# Tuning a minibinder against GMP synthase

The target is the ATP-PPase domain of glutamine-hydrolyzing GMP synthase from Dehalococcoides mccartyi.

Target sequence: WTMGNYIQESIQNIREQVGDGQVICALSGGVDSAVVASLIHKAIGDQLTCIYVNNGLLRREEADRTLHVFKNHMGMKIIYVDAIDRFLESLGGITDPEQKRKVIGSEFIKVFEDEACKLGQIDFLAQGTLYPDVIESVSSVSKASAKIKSHHNVGGLPAHMKLKLIEPLRYLFKDEVRLLGKELGLPDEMIWR

Starting binder: DEDREELFADFMASAQAFIDTLDDAYEFLDNGELEDEDDFEAFDEELTFLFELTLILLSKLNQ

Modelled complex:
């Protein structure tokens, strides 16, 4: 077993699973999503569409770097959404919490409408689920994770989406994911953040 | 039909979850509670997931 052999096996498995279908993958600021996107793009090329949202929480240089690597260098199809500008424009001068929430809601419905029309038929969702998930849920608890869990009961996918999952990193530990990213040619800045 | 009504409900729930999570994230940021990289990553991952989910749901409603 080598990382190179794992890549070739994964590419073949992804091609067999996907066939002529279309795959969507979300790029977060994390190494897991970057590695998933890179591996799947190597397997199926233009059948992959990535969504990358700049929500203003992570380093801005990272967003520019991610776009440069995946869009310009690798030729990946990316729907890029700059949520910061739309969020800030919508909130200008608003201080009332109720009005602020209303404006945020209406502006993001417009954002979703604008971006959703760029999606064609989607058959598969790619995720960077790490194995085993029990260890991750216990050992990585943060204040943010606790707040998210207390407000949102986000389990698996909604039943009515009828999407199939692709989880190429399911049986890899974090160190193996990073080695895979390096073998796939991702820059160190994306792997070791 | 019933399938589209359920799909719309899922879309609305997902969109509301995204908005609530974004509001929480900026509240954490404003209060200085977003102090380490794990907290940033948790919000970024959840917001990215919810955005993707919401887009897919809306795209299916448009079909």
């Amino acid at each position: 077993w080598t990382m190179g052999n794992y890549i070739q096996e994964s590419i073949q498995n992804i091609r067999e699973q996907v066939g002529d279908g279309q795959v969507i993958c979300a790029l977060s600021g994390g190494v897991d999503s970057a590695v998933v996107a890179s591996l799947i793009h190597k397997a199926i090329g233009d059948q992959l569409t990535c969504i990358y949202v700049n929500n203003g929480l992570l380093r801005r240089e990272e967003a520019d770097r991610t776009l440069h690597v995946f869009k310009n260098h690798m030729g990946m199809k990316i729907i890029y959404v700059d949520a910061i500008d739309r969020f800030l424009e919508s909130l200008g001068g608003i201080t009332d919490p109720e009005q602020k929430r209303k404006v945020i809601g209406s502006e993001f419905i417009k954002v979703f409408e604008d971006e959703a029309c760029k999606l064609g038929q989607i058959d598969f969702l790619a995720q960077g689920t790490l194995y085993p998930d029990v260890i991750e849920s216990v050992s990585s608890v943060s204040k943010a994770s606790a707040k998210i869990k207390s407000h949102h009961n986000v389990g698996g996918l909604p039943a009515h989406m009828k999407l199939k999952l692709i989880e190429p990193l399911r049986y890899l530990f974090k160190d193996e994911v990073r080695l895979l990213g390096k073998e796939l040619g991702l820059p160190d800045e994306m792997i070791w953040r | 039909d019933e399938d589209r009504e359920e799909l719309f409900a899922d879309f609305m729930a997902s969109a509301q979850a995204f908005i609530d999570t974004l509001d929480d994230a900026y509240e954490f940021l404003d209060n200085g509670e977003l102090e380490d990289e794990d907290d940033f990553e948790a919000f970024d991952e959840e917001l990215t997931f919810l955005f993707e989910l919401t887009l897919i749901l809306l795209s299916k409603l448009n079909q």

All structures and binding effects described here are inferred by computation rather than observed in experiments.

## 1. Positions 25, 46 and 55

Binder A25 touches target L57, binder E46 touches target I148, and binder L55 sits among target I51, F112, E115 and A116. If we introduce A to G at position 25, E to G at 46 and L to K at 55, should we expect improvement?

No, expect a steep decline, leaving the starting design as the incumbent. The variant cannot be placed reliably, so its contacts are unknown. Burying lysine's charge is a plausible cause, and the glycines may also destabilize both helices.

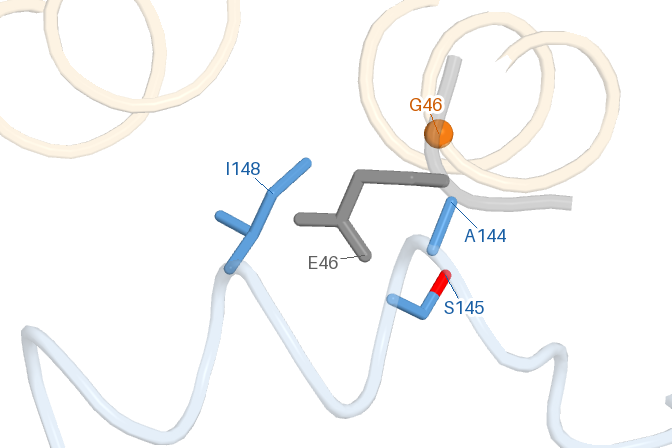
E to G at position 46 near target A144, S145 and I148, with the old binder overlaid on the new pose (old side chain gray, new orange, target blue). In every panel, a dashed line is a polar contact in that particular model; some don't hold up in repeat predictions, and the text doesn't count them.

## 2. Positions 6 and 17

On the binder's first helix, E6 hydrogen-bonds to target H160 and A17 touches target H152. Is a variant with E to Y at position 6 and A to H at 17 worse at binding than the incumbent?

No, they are predicted to be comparable, and the incumbent stays. Y6 touches target H160 without the hydrogen bond, while H17 bonds to the backbone of target H151. Gains and losses may cancel.

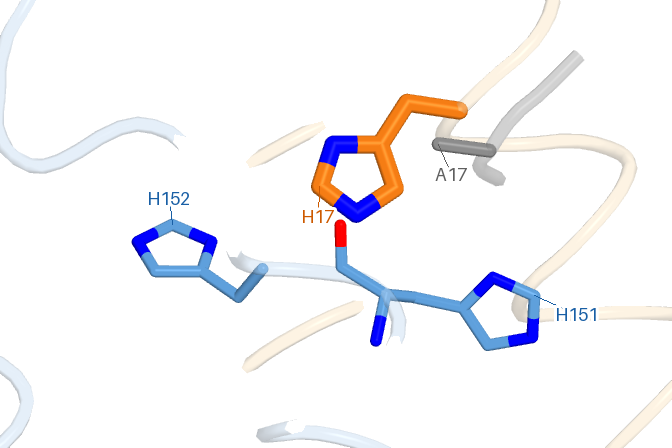
A to H at position 17, beside target H151 and H152.

## 3. Positions 21, 46 and 54

Binder T21 grazes target I148 and H152, while binder E46 and T54 rest on target I148 and F112, respectively. Does combining T to Y at position 21, E to V at 46 and T to M at 54 improve complementarity?

No, predicted binding is essentially unchanged, so none is kept. Y21 bonds to the target backbone at I148 and H151, V46 meets target Y131, and M54 spans target F108 and F112. Extra contact need not bring a benefit.

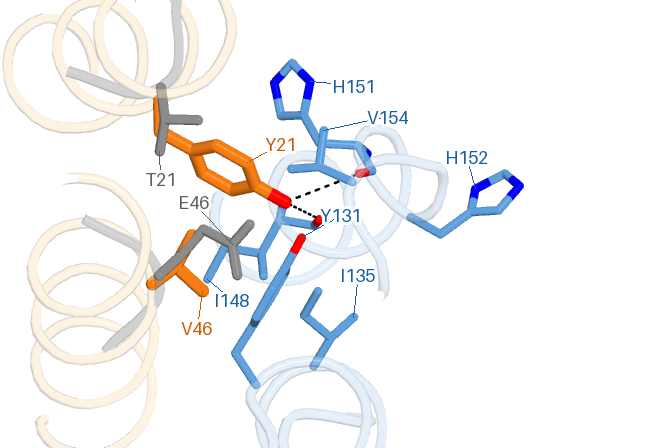
T to Y at position 21 and E to V at 46, with target Y131, I148 and H151.

## 4. Positions 39 and 46

Binder D39 hydrogen-bonds to target S142 and touches target A144, while binder E46 lies against target I148. Is D to L at position 39 with E to S at 46 predicted to strengthen or weaken binding?

It is predicted to weaken it, and the incumbent stays. L39 still touches target A144 but cannot bond to S142. That loss may outweigh the new hydrogen bond from S46 to target H152.

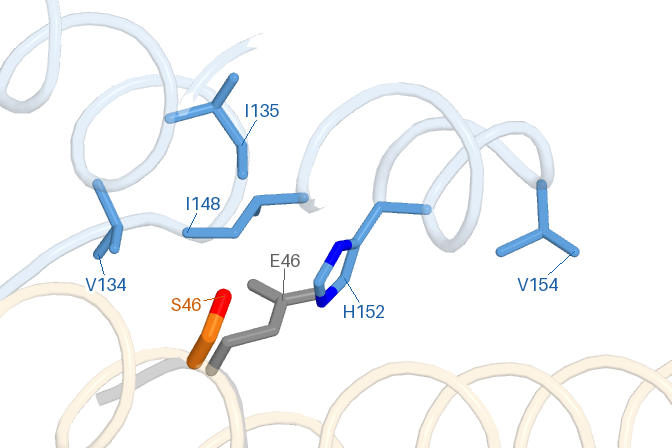
E to S at position 46, near target I148 and H152.

## 5. Positions 26 and 28

Binder Y26 touches target F87 and bonds to the target's N55 backbone; binder F28 lies across target K143, A144 and K147. Should we expect improvement from Y to N at position 26 and F to Q at 28?

No, expect a decline, so both are dropped. N26 only brushes target N55 and L88, Q28 finds no lasting partner, and the binder shifts. One or both aromatic rings probably help seat the first helix.

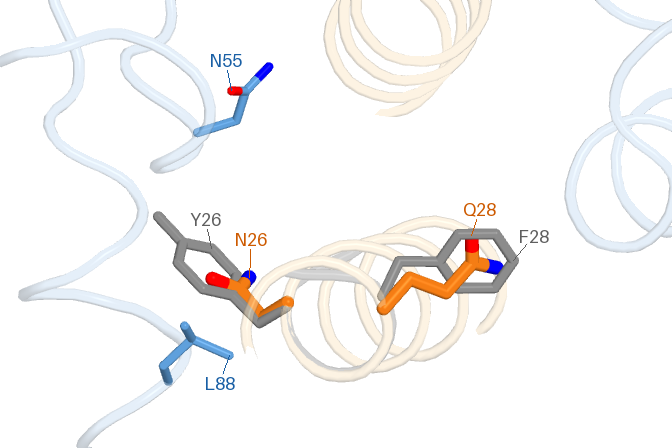
Y to N at position 26 and F to Q at 28, with target N55 and L88 and the old binder overlaid on the new pose.

## 6. Positions 6, 47 and 53

Binder E6 bonds to target H160, binder L47 touches target N55, and binder L53 meets target P158 and M161. Is a variant with E to T at position 6, L to H at 47 and L to K at 53 worse than the incumbent?

Yes, it is predicted to bind worse and is set aside. T6 loses the hydrogen bond, although H47 bonds to target N55 and K53 to the target backbone at G155 and G156. These bonds may not repay the cost of stripping water from polar groups.

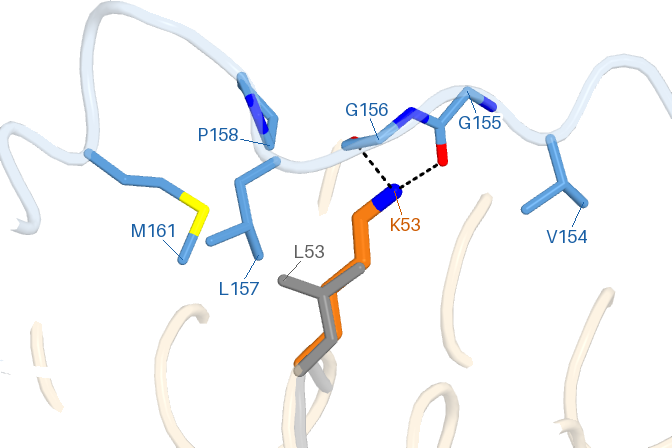
L to K at position 53, beside target G155, G156, L157 and P158.

## 7. Positions 15, 44 and 52

Binder A15 skims target I109 and F112. Binder D44 bonds to target G29 and N55, and binder E52 to the target's A26 backbone. Do A to N at position 15, D to Y at 44 and E to I at 52 improve the fit?

No, modelled binding worsens, and the incumbent holds. N15 remains peripheral, I52 touches target I24 and A26 without a hydrogen bond, and Y44 reaches target V53, N54, N55 and I84. The binder shifts, perhaps to accommodate tyrosine's bulk.

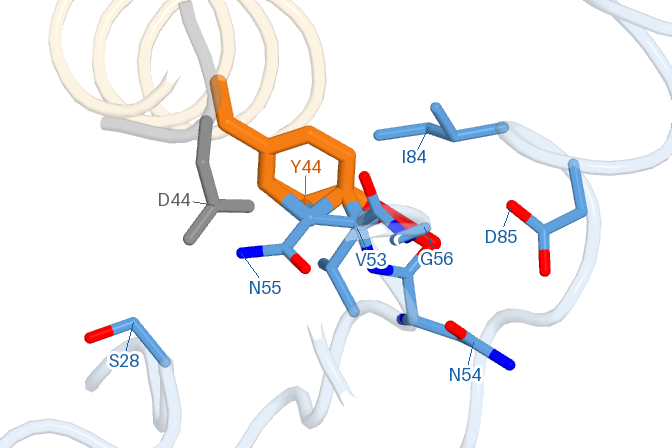
D to Y at position 44, among target V53, N54, N55 and I84.

## 8. Positions 24, 52 and 54

Binder D24 touches target K147 and H151, binder E52 contacts target A26, I51 and L125, and binder T54 meets target F112. Are D to E at position 24, E to A at 52 and T to I at 54 predicted to strengthen or weaken binding?

Neither; predicted binding stays about the same, and none is adopted. E24 bonds to target H151, A52 retains only target A26, and I54 stays on target F112. The backbone hydrogen bond made by binder E52 appears dispensable in this combination.

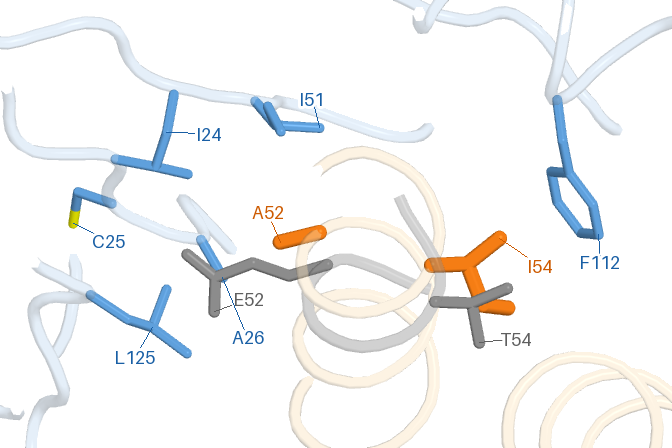
E to A at position 52 and T to I at 54, with target A26, I51, F112 and L125.

## 9. Positions 24 and 39

Binder D24 rests against target K147 and H151, and binder D39 bonds to target S142. If we introduce D to E at both positions 24 and 39, should the binder improve?

No, expect no meaningful change; the incumbent remains. E24 forms a salt bridge with target K147, and E39 preserves the bond to target S142. Both sites seem to tolerate a longer acid.

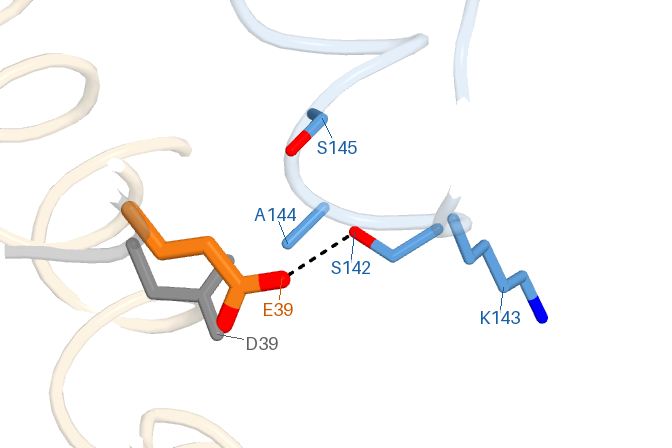
D to E at position 39, near target S142 and A144.

## 10. Positions 3, 44 and 55

Binder D3 has no stable partner, binder D44 bonds to target G29 and N55, and binder L55 nestles among target I51, F112, E115 and A116. Is a variant with D to E at position 3, D to N at 44 and L to I at 55 worse at binding?

No, it is predicted to bind better and becomes the incumbent. E3 forms a salt bridge with target K162, N44 keeps the bond to target N55, and I55 adds target L119 to leucine's contacts. A neutral amide may be easier to bury, and isoleucine may fit more snugly, but their contributions cannot be separated.

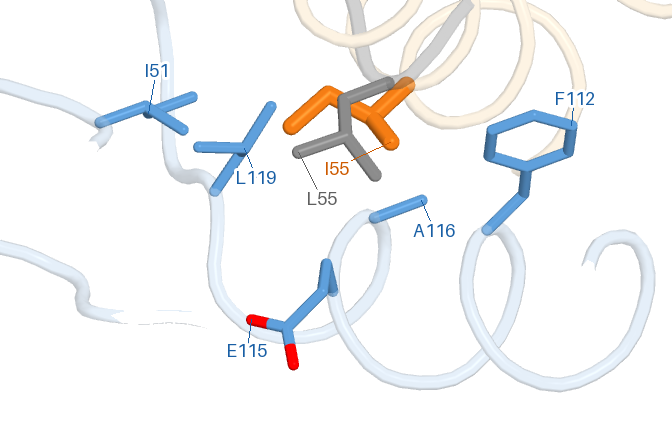
L to I at position 55, among target I51, F112, E115, A116 and L119.

## 11. Positions 10, 22 and 24

Binder D10 touches target P158 and bonds to target H160. Binder L22 meets target F87 and F108, while binder D24 contacts target K147 and H151. Do D to A at position 10, L to F at 22 and D to E at 24 improve complementarity?

Yes, computed binding improves, and all three carry forward. A10 keeps target P158, F22 lies against target I104 and F108, and E24 pairs with the charge of target K147. Since E24 also appears in two variants with no gain, the larger hydrophobic ring or the removal of binder D10 may matter more.

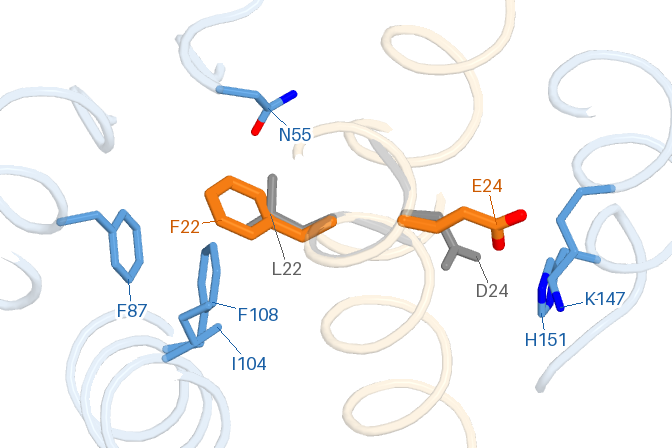
L to F at position 22 and D to E at 24, with target I104, F108 and K147.

## 12. Positions 40 and 53

In the incumbent, F40 touches target L57 and L53 touches target L157. Is F to I at position 40 with L to R at 53 predicted to strengthen or weaken binding?

It is predicted to strengthen it slightly, making this the incumbent. I40 keeps target L57, while R53 bonds to the target backbone at H152, V154 and G155. Arginine's broad hydrogen-bonding head may suit these carbonyls better than lysine does, though the lysine variant carries other mutations too.

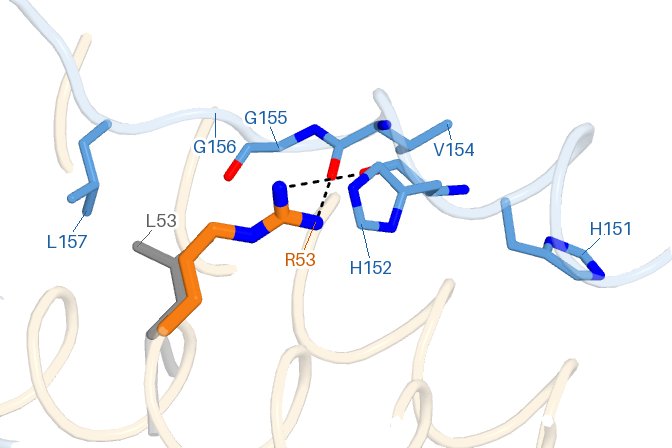
L to R at position 53, beside target H152, V154, G155 and L157.

## 13. Positions 11, 28 and 39

Binder F11 makes no persistent contact, binder F28 touches target K143 and A144, and binder D39 bonds to target S142. Should we expect improvement from F to Y at position 11, F to M at 28 and D to E at 39?

No, expect little change, so the incumbent stands. Y11 grazes target I109 and F112, M28 covers target A144 and K147, and E39 still bonds to target S142. Methionine seems to supply the nonpolar contact that glutamine at 28 lacks.

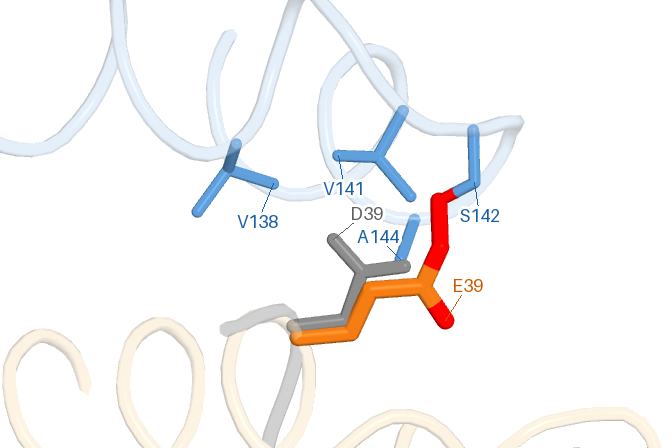
D to E at position 39, with target V141, S142 and A144.

## 14. Positions 19, 44 and 53

Binder I19 touches target G105 and F108. Binder N44 bonds to target S28 and N55, and binder R53 to the backbone around target V154. Is a variant with I to L at position 19, N to A at 44 and R to Y at 53 worse than the incumbent?

Yes, predicted binding is worse, and it is discarded. L19 preserves isoleucine's contacts, but A44 hardly reaches the target and Y53 touches only target I148. The lost hydrogen bonds are the likely cause.

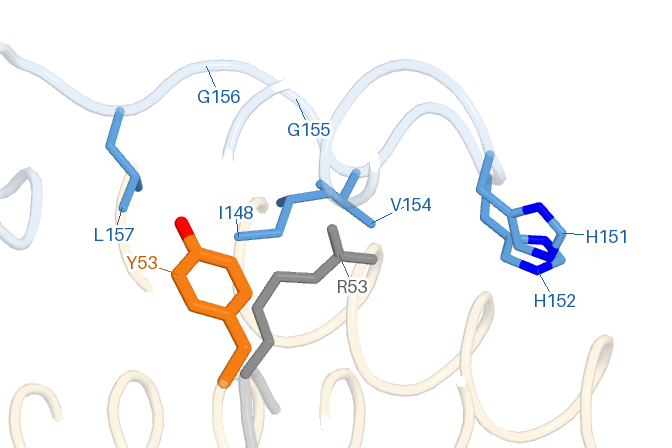
R to Y at position 53, near target I148, H152 and V154.

## What the target favors

Variant 12 is the overall best, predicted to bind far better than the start. It combines the mutations of variants 10, 11 and 12.

Final binder: DEEREELFAAFMASAQAFIDTFDEAYEFLDNGELEDEDDIEAFNEELTFLFERTIILLSKLNQ

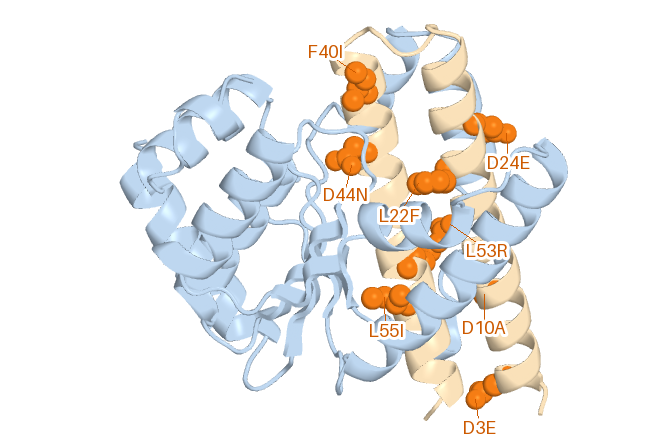
The final complex, with the target pale blue, the binder pale orange and side chains that differ from the start as orange spheres.

The predictions favor a hydrophobic core, with binder F18 and F22 against target F108, and binder F51, I55 and L58 around target F112. Nearer the turn between the helices, they favor keeping tyrosine at binder position 26 and a large nonpolar side chain at 28.

Along the target's loops, they favor well-placed hydrogen bonds: an acid at binder position 39 for target S142, a compact asparagine at 44 for target S28 and N55, and, more tentatively, arginine at 53 for the backbone around target V154.

They disfavor variants with a charge at binder position 55 and glycines in the helices, small polar replacements at 26 and 28, leucine at 39, or tyrosine or alanine at 44. Because every variant combines mutations, each single-position preference remains an inference.